# Exploring substitutions in a minibinder against a Xanthomonadaceae inclusion body protein

The target was an inclusion body protein from Xanthomonadaceae, or possibly one domain of it: MNHPQNPDPRSLEAIINVEVDVWRVKDSPDLVGNTPTGHYKFILDRDVVHVDAPGVPTRINYRLTKDAIARGFSFTAAFTNDYKFQLRGPYLEGSTPGAAGEDRYDTIWFLHSNTHASLISVSLQVRDSQVPDRTVAYDPQITNTPGD

The starting minibinder was: LWRPFGPASPEDIVDFARERGLVLIVDVDGEEIEFKGLSREEQLRRLRRLMRKYGDRAEIPFEPEQ

A model of the two together, with the target as the first chain:
Amino acid sequence: MNHPQNPDPRSLEAIINVEVDVWRVKDSPDLVGNTPTGHYKFILDRDVVHVDAPGVPTRINYRLTKDAIARGFSFTAAFTNDYKFQLRGPYLEGSTPGAAGEDRYDTIWFLHSNTHASLISVSLQVRDSQVPDRTVAYDPQITNTPGD
Amino acid sequence: LWRPFGPASPEDIVDFARERGLVLIVDVDGEEIEFKGLSREEQLRRLRRLMRKYGDRAEIPFEPEQ
């Protein structure tokens, strides 16, 4: 039996993937933290995403690395200063199948409409499994060039 | 102004504000309640009460300290 085809080219999205690594400064004494409290170091493969696809939404994925997942980090929430309302979401994914009682999201993603030029931030909230009653955040930025 | 983007727990909301030195504000139908000068535990207690009482009617913008 052949795999069904899905030939809707008008549903194509631009996709941007950002890998997110997270370290505890207490576990790596040579690291300098980059969160407001200084206790964590976030390392992204890009701190600024630029959206330039005219006329189609862009899906922006922030994905924890396998190492960050193994260290016990997961996404919980997002905050934003999106003053031009370019973003839709957040959408949380990647929980381990079959796990009971806990959601362990390793991906948080957004749709960006790219209708008005802006410079915004999203604050990605992350839980440290070793300190489960608190979260920590990092604030990547998103810029965009809308079409004519 | 920063705001929650989608669902967030009381812990997410309070810790976001405290970590950044922002004033947590709960807006219910245009009435703003500021959470100035409170401990983390007291902010959590009050925020949980407001979210339970008002549900989706409570909006949570943040403002810089004056």

All structures and outcomes here were computed rather than measured, and real binding may differ.

## 1. F5L + I13N

Binder loop residue F5 made a backbone hydrogen bond with target A78 and nestled against A78, F79, T80, L87 through P90, and F110. In the binder's first helix, I13 touched target F79. F5L + I13N likely made the binder tighter, and this variant became the parent sequence, the best design so far and the basis for further substitutions.

L5 kept the backbone bond but lost target F79 and R88, while N13 still touched F79. Binder R3 gained a hydrogen bond to the backbone of target D82, which may have helped, though neither substitution could be credited alone.

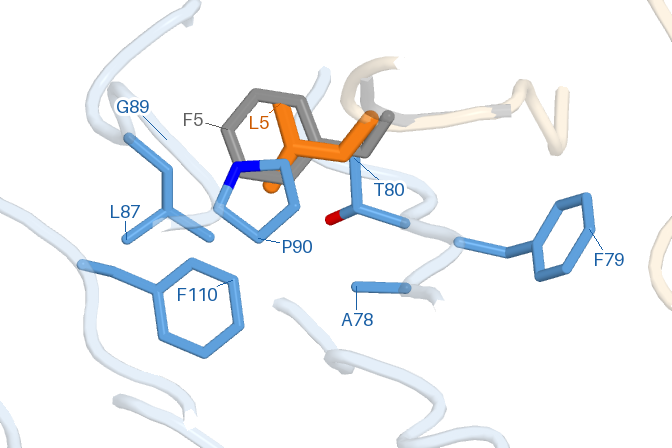
F5L near target A78, L87 and F110, with the old side chain gray, the new one orange and target residues blue. Dashes in these pictures mark polar contacts in a single prediction; the text follows the consensus of the predictions, so the two can differ.

## 2. L5Q + R20K

Binder L5 sat against target L87 and F110, while R20 formed a hydrogen bond with target S123 and a salt bridge with D139. The variant was predicted to be a roughly equivalent binder, so the parent sequence stayed.

Q5 traded some packing for hydrogen bonds to target T80 and the backbones of L87 and G89. K20 kept only the salt bridge, and binder E19 gained a bond to the backbone of target A137. The gains and losses plausibly balanced.

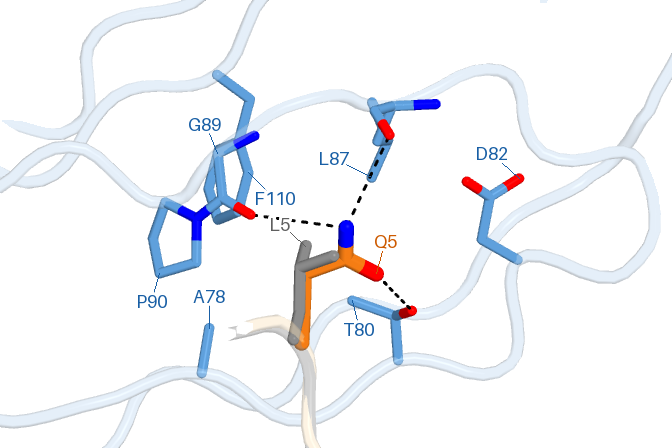
L5Q beside target T80, L87 and G89.

## 3. W2L + R3Y + L5V

Binder W2 lay across target F79, T80, N81, S121 and S123, while R3 and L5 paired their backbones with target T80 and A78. According to the prediction, the variant bound far worse than the parent sequence, and it was dropped.

No reliable bound structure emerged. Smaller side chains at positions 2 and 5 may have left the paired backbones poorly supported.

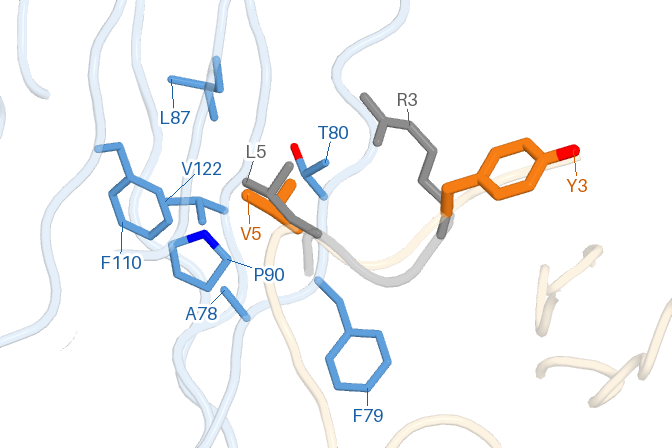
L5V and R3Y, overlaid on the parent pose, near target A78, T80 and F110.

## 4. D15A + R20Q

Binder D15 donated or accepted a hydrogen bond at the backbone of target T135, and R20 engaged target S123 and D139. D15A + R20Q was expected to lower affinity and was not kept.

A15 and Q20 only grazed those partners. Alanine has no polar side chain and glutamine is shorter than arginine and uncharged, so the helix probably lost useful polar anchoring.

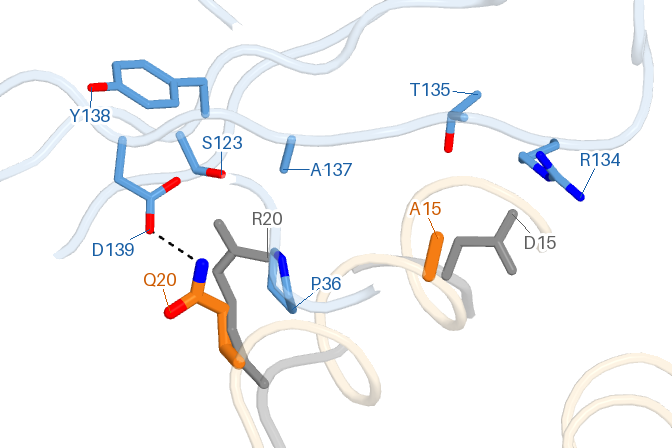
R20Q and D15A near target S123, T135 and D139.

## 5. L5M + A8R + E19P

Binder L5 occupied the target's L87 and F110 patch, A8 skimmed target A77 and F79, and E19 rested on target P36. The variant was modelled as sticking far worse than the parent sequence and was discarded.

Its placement was uncertain. Proline may have disrupted the helix, or the much larger arginine may have crowded the interface.

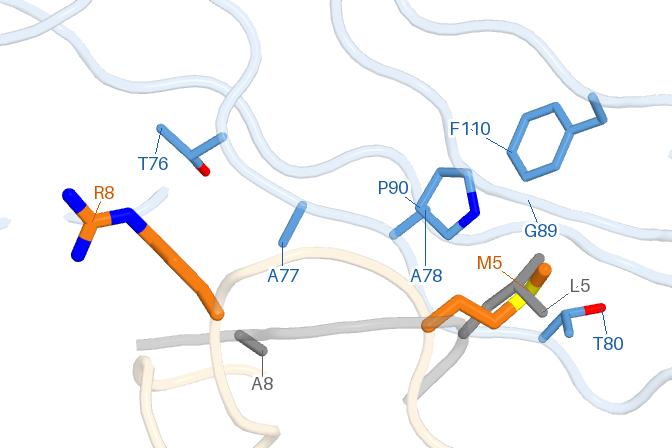
L5M and A8R near target A77, A78 and F110.

## 6. E11R + E19I

Binder E11 had only slight contact with target D133 and T135, and E19 leaned on target P36. With E11R + E19I, the binder was predicted to hold the target far less firmly, so the parent sequence remained.

The complex could not be modelled with confidence. Both substitutions removed negative charge, but the modest original contacts did not explain so large a loss.

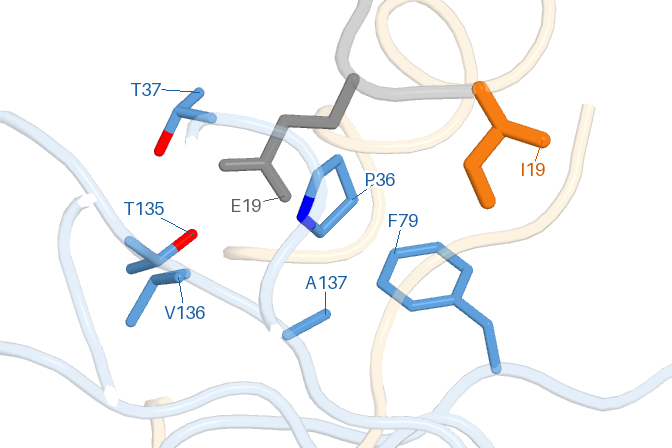
E19I, superimposed on the parent pose, near target P36, V136 and A137.

## 7. W2G + A8V

Binder W2 spanned the target surface from F79 to S123, while A8 brushed target A77 and F79. W2G + A8V likely made the binder much looser than the parent sequence and was set aside.

No dependable binding arrangement appeared. Glycine removes the whole indole ring and makes a strand more flexible, a plausible cause, although A8V may have contributed.

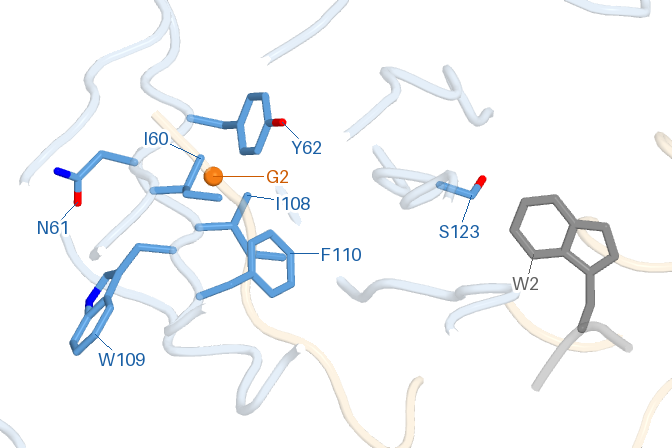
W2G, overlaid on the parent pose, with target W109, F110 and S123.

## 8. L1Q + D12A + D15N

Binder L1 hardly reached target T80 and N81. D12 hydrogen bonded to target T76 and T135 and touched A77 and F79, while binder D15 bonded to the T135 backbone. The variant was a stronger predicted binder and became the parent sequence.

Q1 stayed peripheral, A12 kept contact with target F79, and N15 both bonded to and rested against target T135. Binder R40 lost a bond to target D133 but also its unfavorable closeness to target R134. Removing aspartates may have lowered the cost of shedding water at the interface.

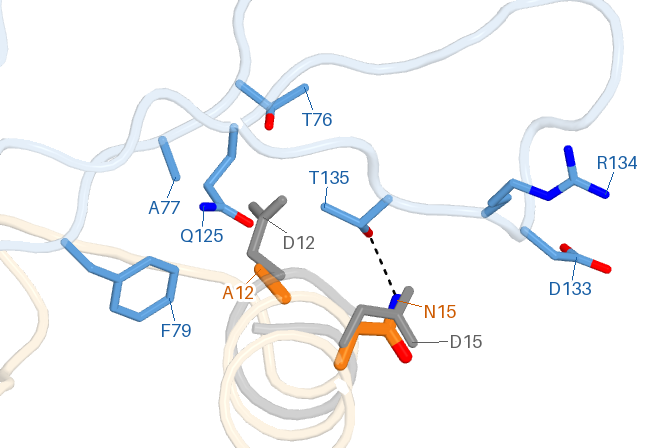
D12A and D15N near target T76, F79 and T135.

## 9. L5M + F16Y + E19K

Binder L5 touched target L87 and F110, F16 pressed against target F79 and S123, and E19 met target P36. According to the prediction, the variant bound far worse than the parent sequence, which was retained.

Its contacts could not be assigned reliably. Tyrosine's added hydroxyl may have fitted poorly near target F79, but the other substitutions could equally have mattered.

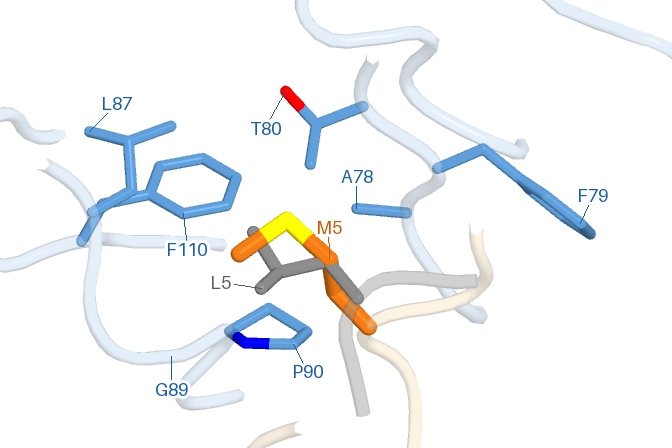
L5M beside target A78, L87 and F110.

## 10. L5D + F16L + E19T

Binder L5, F16 and E19 lay against target F110, F79 and P36, respectively. L5D + F16L + E19T was expected to lower affinity sharply and was not carried forward.

No convincing complex formed in the prediction. Burying charged aspartate beside target L87 and F110 was probably costly, and L16 offered no aromatic face to target F79.

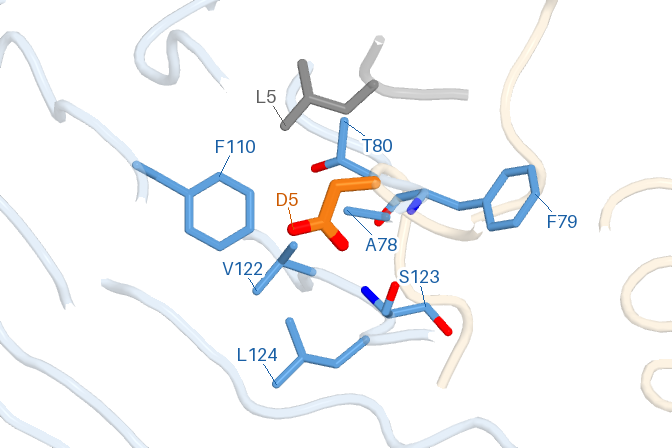
L5D, superimposed on the parent pose, near target A78, T80 and F110.

## 11. Q1R + F16R + E19Q

Binder Q1 sat loosely by target T80 and N81, F16 covered target F79 and S123, and E19 touched target P36. The variant was computed to stick far worse than the parent sequence and was dropped.

Its binding position was unresolved. Arginine at position 16 may have put a charge where nonpolar packing was needed.

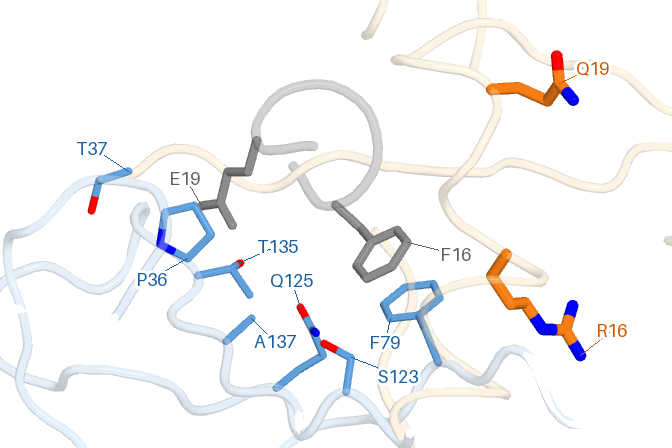
F16R and E19Q, overlaid on the parent pose, near target P36, F79 and S123.

## 12. L5F + E19D + P61T

Binder L5 contacted target A78, T80, L87 and F110, E19 touched target P36, and P61 had no consistent target partner. With L5F + E19D + P61T, the binder was predicted to hold the target far more firmly, and it became the parent sequence.

The restored F5 added contacts with target F79, R88, G89 and P90. D19 only brushed the target, and T61 still lacked a steady contact. Fuller packing by the ring was a plausible reason, but variant 1 had improved while losing it, so the accompanying substitutions may have mattered in both cases.

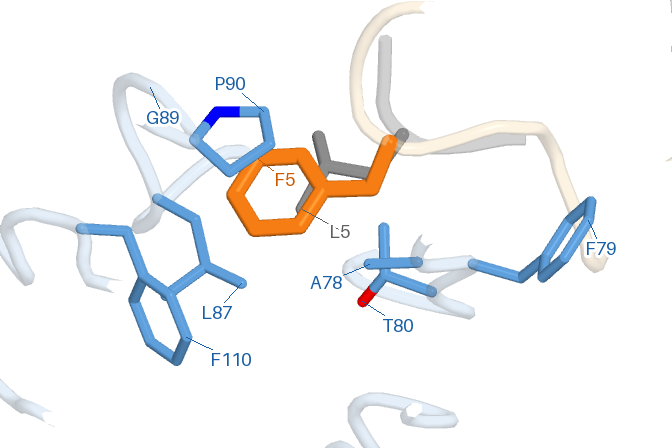
L5F among target F79, L87, P90 and F110.

## 13. R3Y + P4I + F5M

Binder R3 bonded to the backbones of target T80 and D82 and lay against F85. P4 touched target F79, and F5 filled the neighboring patch. R3Y + P4I + F5M likely made the binder much looser, leaving the parent sequence in place.

No trustworthy pose resulted. Losing arginine's reach, proline's rigidity and the phenylalanine ring together may have unsettled the backbone pairing.

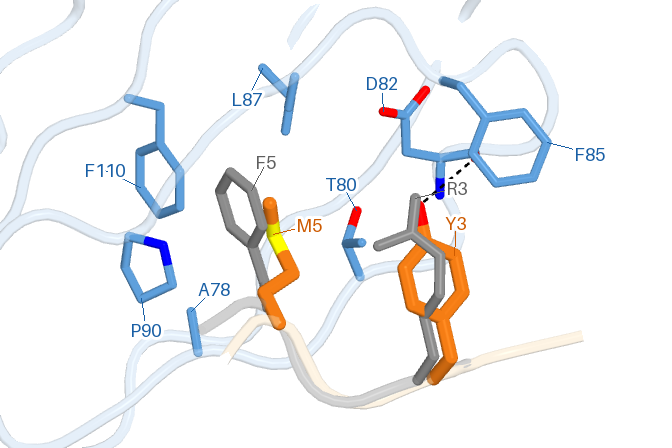
F5M and R3Y near target T80, D82, F85 and F110.

## 14. F5L + G6E + F16L

Binder F5 and F16 both touched target F79, and G6 skimmed target P90. Set against the parent sequence, the variant was a far weaker predicted binder and was discarded.

Its bound structure was uncertain. Leucine had been tolerated at position 5 earlier, suggesting that losing the flexible glycine or the F16 ring contributed.

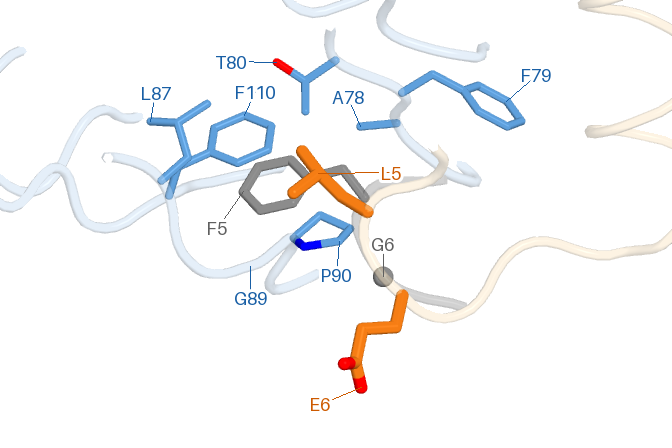
F5L and G6E near target F79, G89 and P90.

## 15. R3I + F5L + R20P

Binder R3 and F5 paired with target T80 and A78, while R20 reached target S123 and D139. According to the prediction, the variant bound far worse than the parent sequence, and it was not kept.

No clear interface emerged. Proline cannot form the salt bridge and may have distorted the helix, while the other substitutions probably weakened packing.

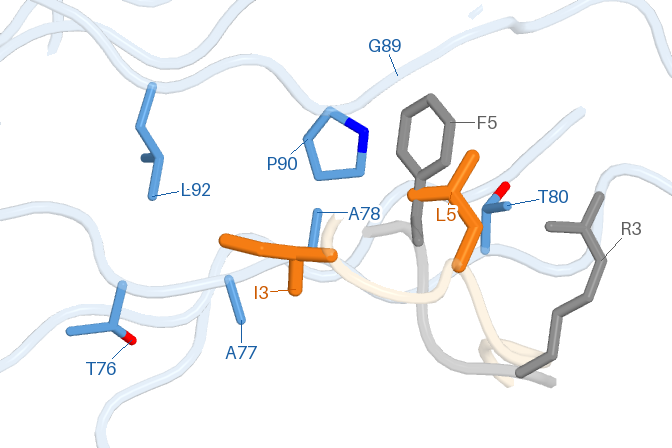
F5L and R3I near target A78, T80 and P90.

## 16. F16Y + R20N + F62H

Binder F16 and F62 both rested on target F79, and R20 paired with target D139. F16Y + R20N + F62H was expected to lower affinity greatly and was set aside.

The variant could not be placed confidently. More polar rings may have suited target F79 poorly, and neutral asparagine could not replace the salt bridge.

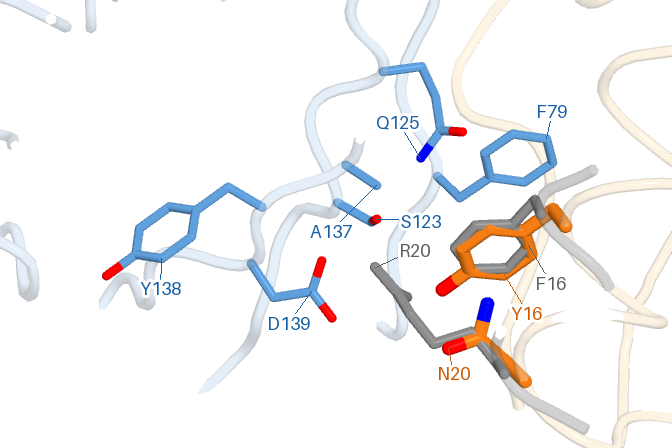
F16Y and R20N near target F79, S123 and D139.

## What this target wants from a binder

Variant 12 was the best design overall, with a confidently modelled interface and far better predicted binding than the start. It carried L1Q + D12A + I13N + D15N + E19D + P61T.

Its sequence was: QWRPFGPASPEANVNFARDRGLVLIVDVDGEEIEFKGLSREEQLRRLRRLMRKYGDRAEITFEPEQ

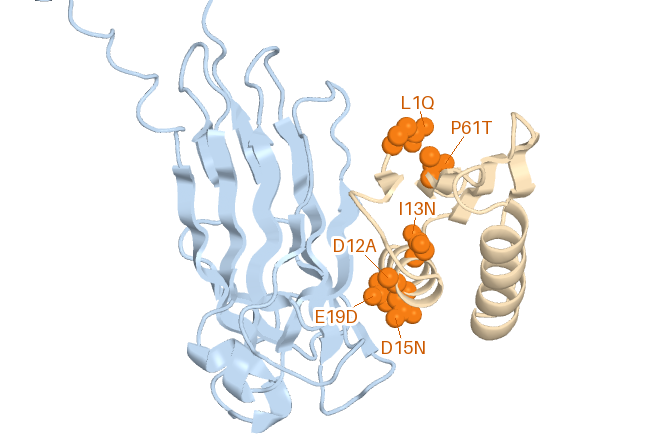
The final complex, with the target pale blue, the binder pale orange and side chains that differ from the start as orange spheres.

The predictions favored a binder whose backbone at positions 3 and 5 paired with target T80 and A78, and which surrounded target F79 with nonpolar side chains: W2, P4, F5, A8, F16 and F62. At binder position 5, phenylalanine packed most broadly, although leucine and glutamine were tolerated.

Polar binder residues bordered this core, with R3 bonding to target D82, N15 to target T135, and R20 to target S123 and D139. The predictions favored a positive charge at position 20 and neutral residues at 12 and 15, where the backbone of A12 also bonded to target Q125.

They disfavored variants that shrank W2, replaced R3 or F16, charged position 5 or put proline in the first helix. Because these substitutions always came with others, each warning remains an inference.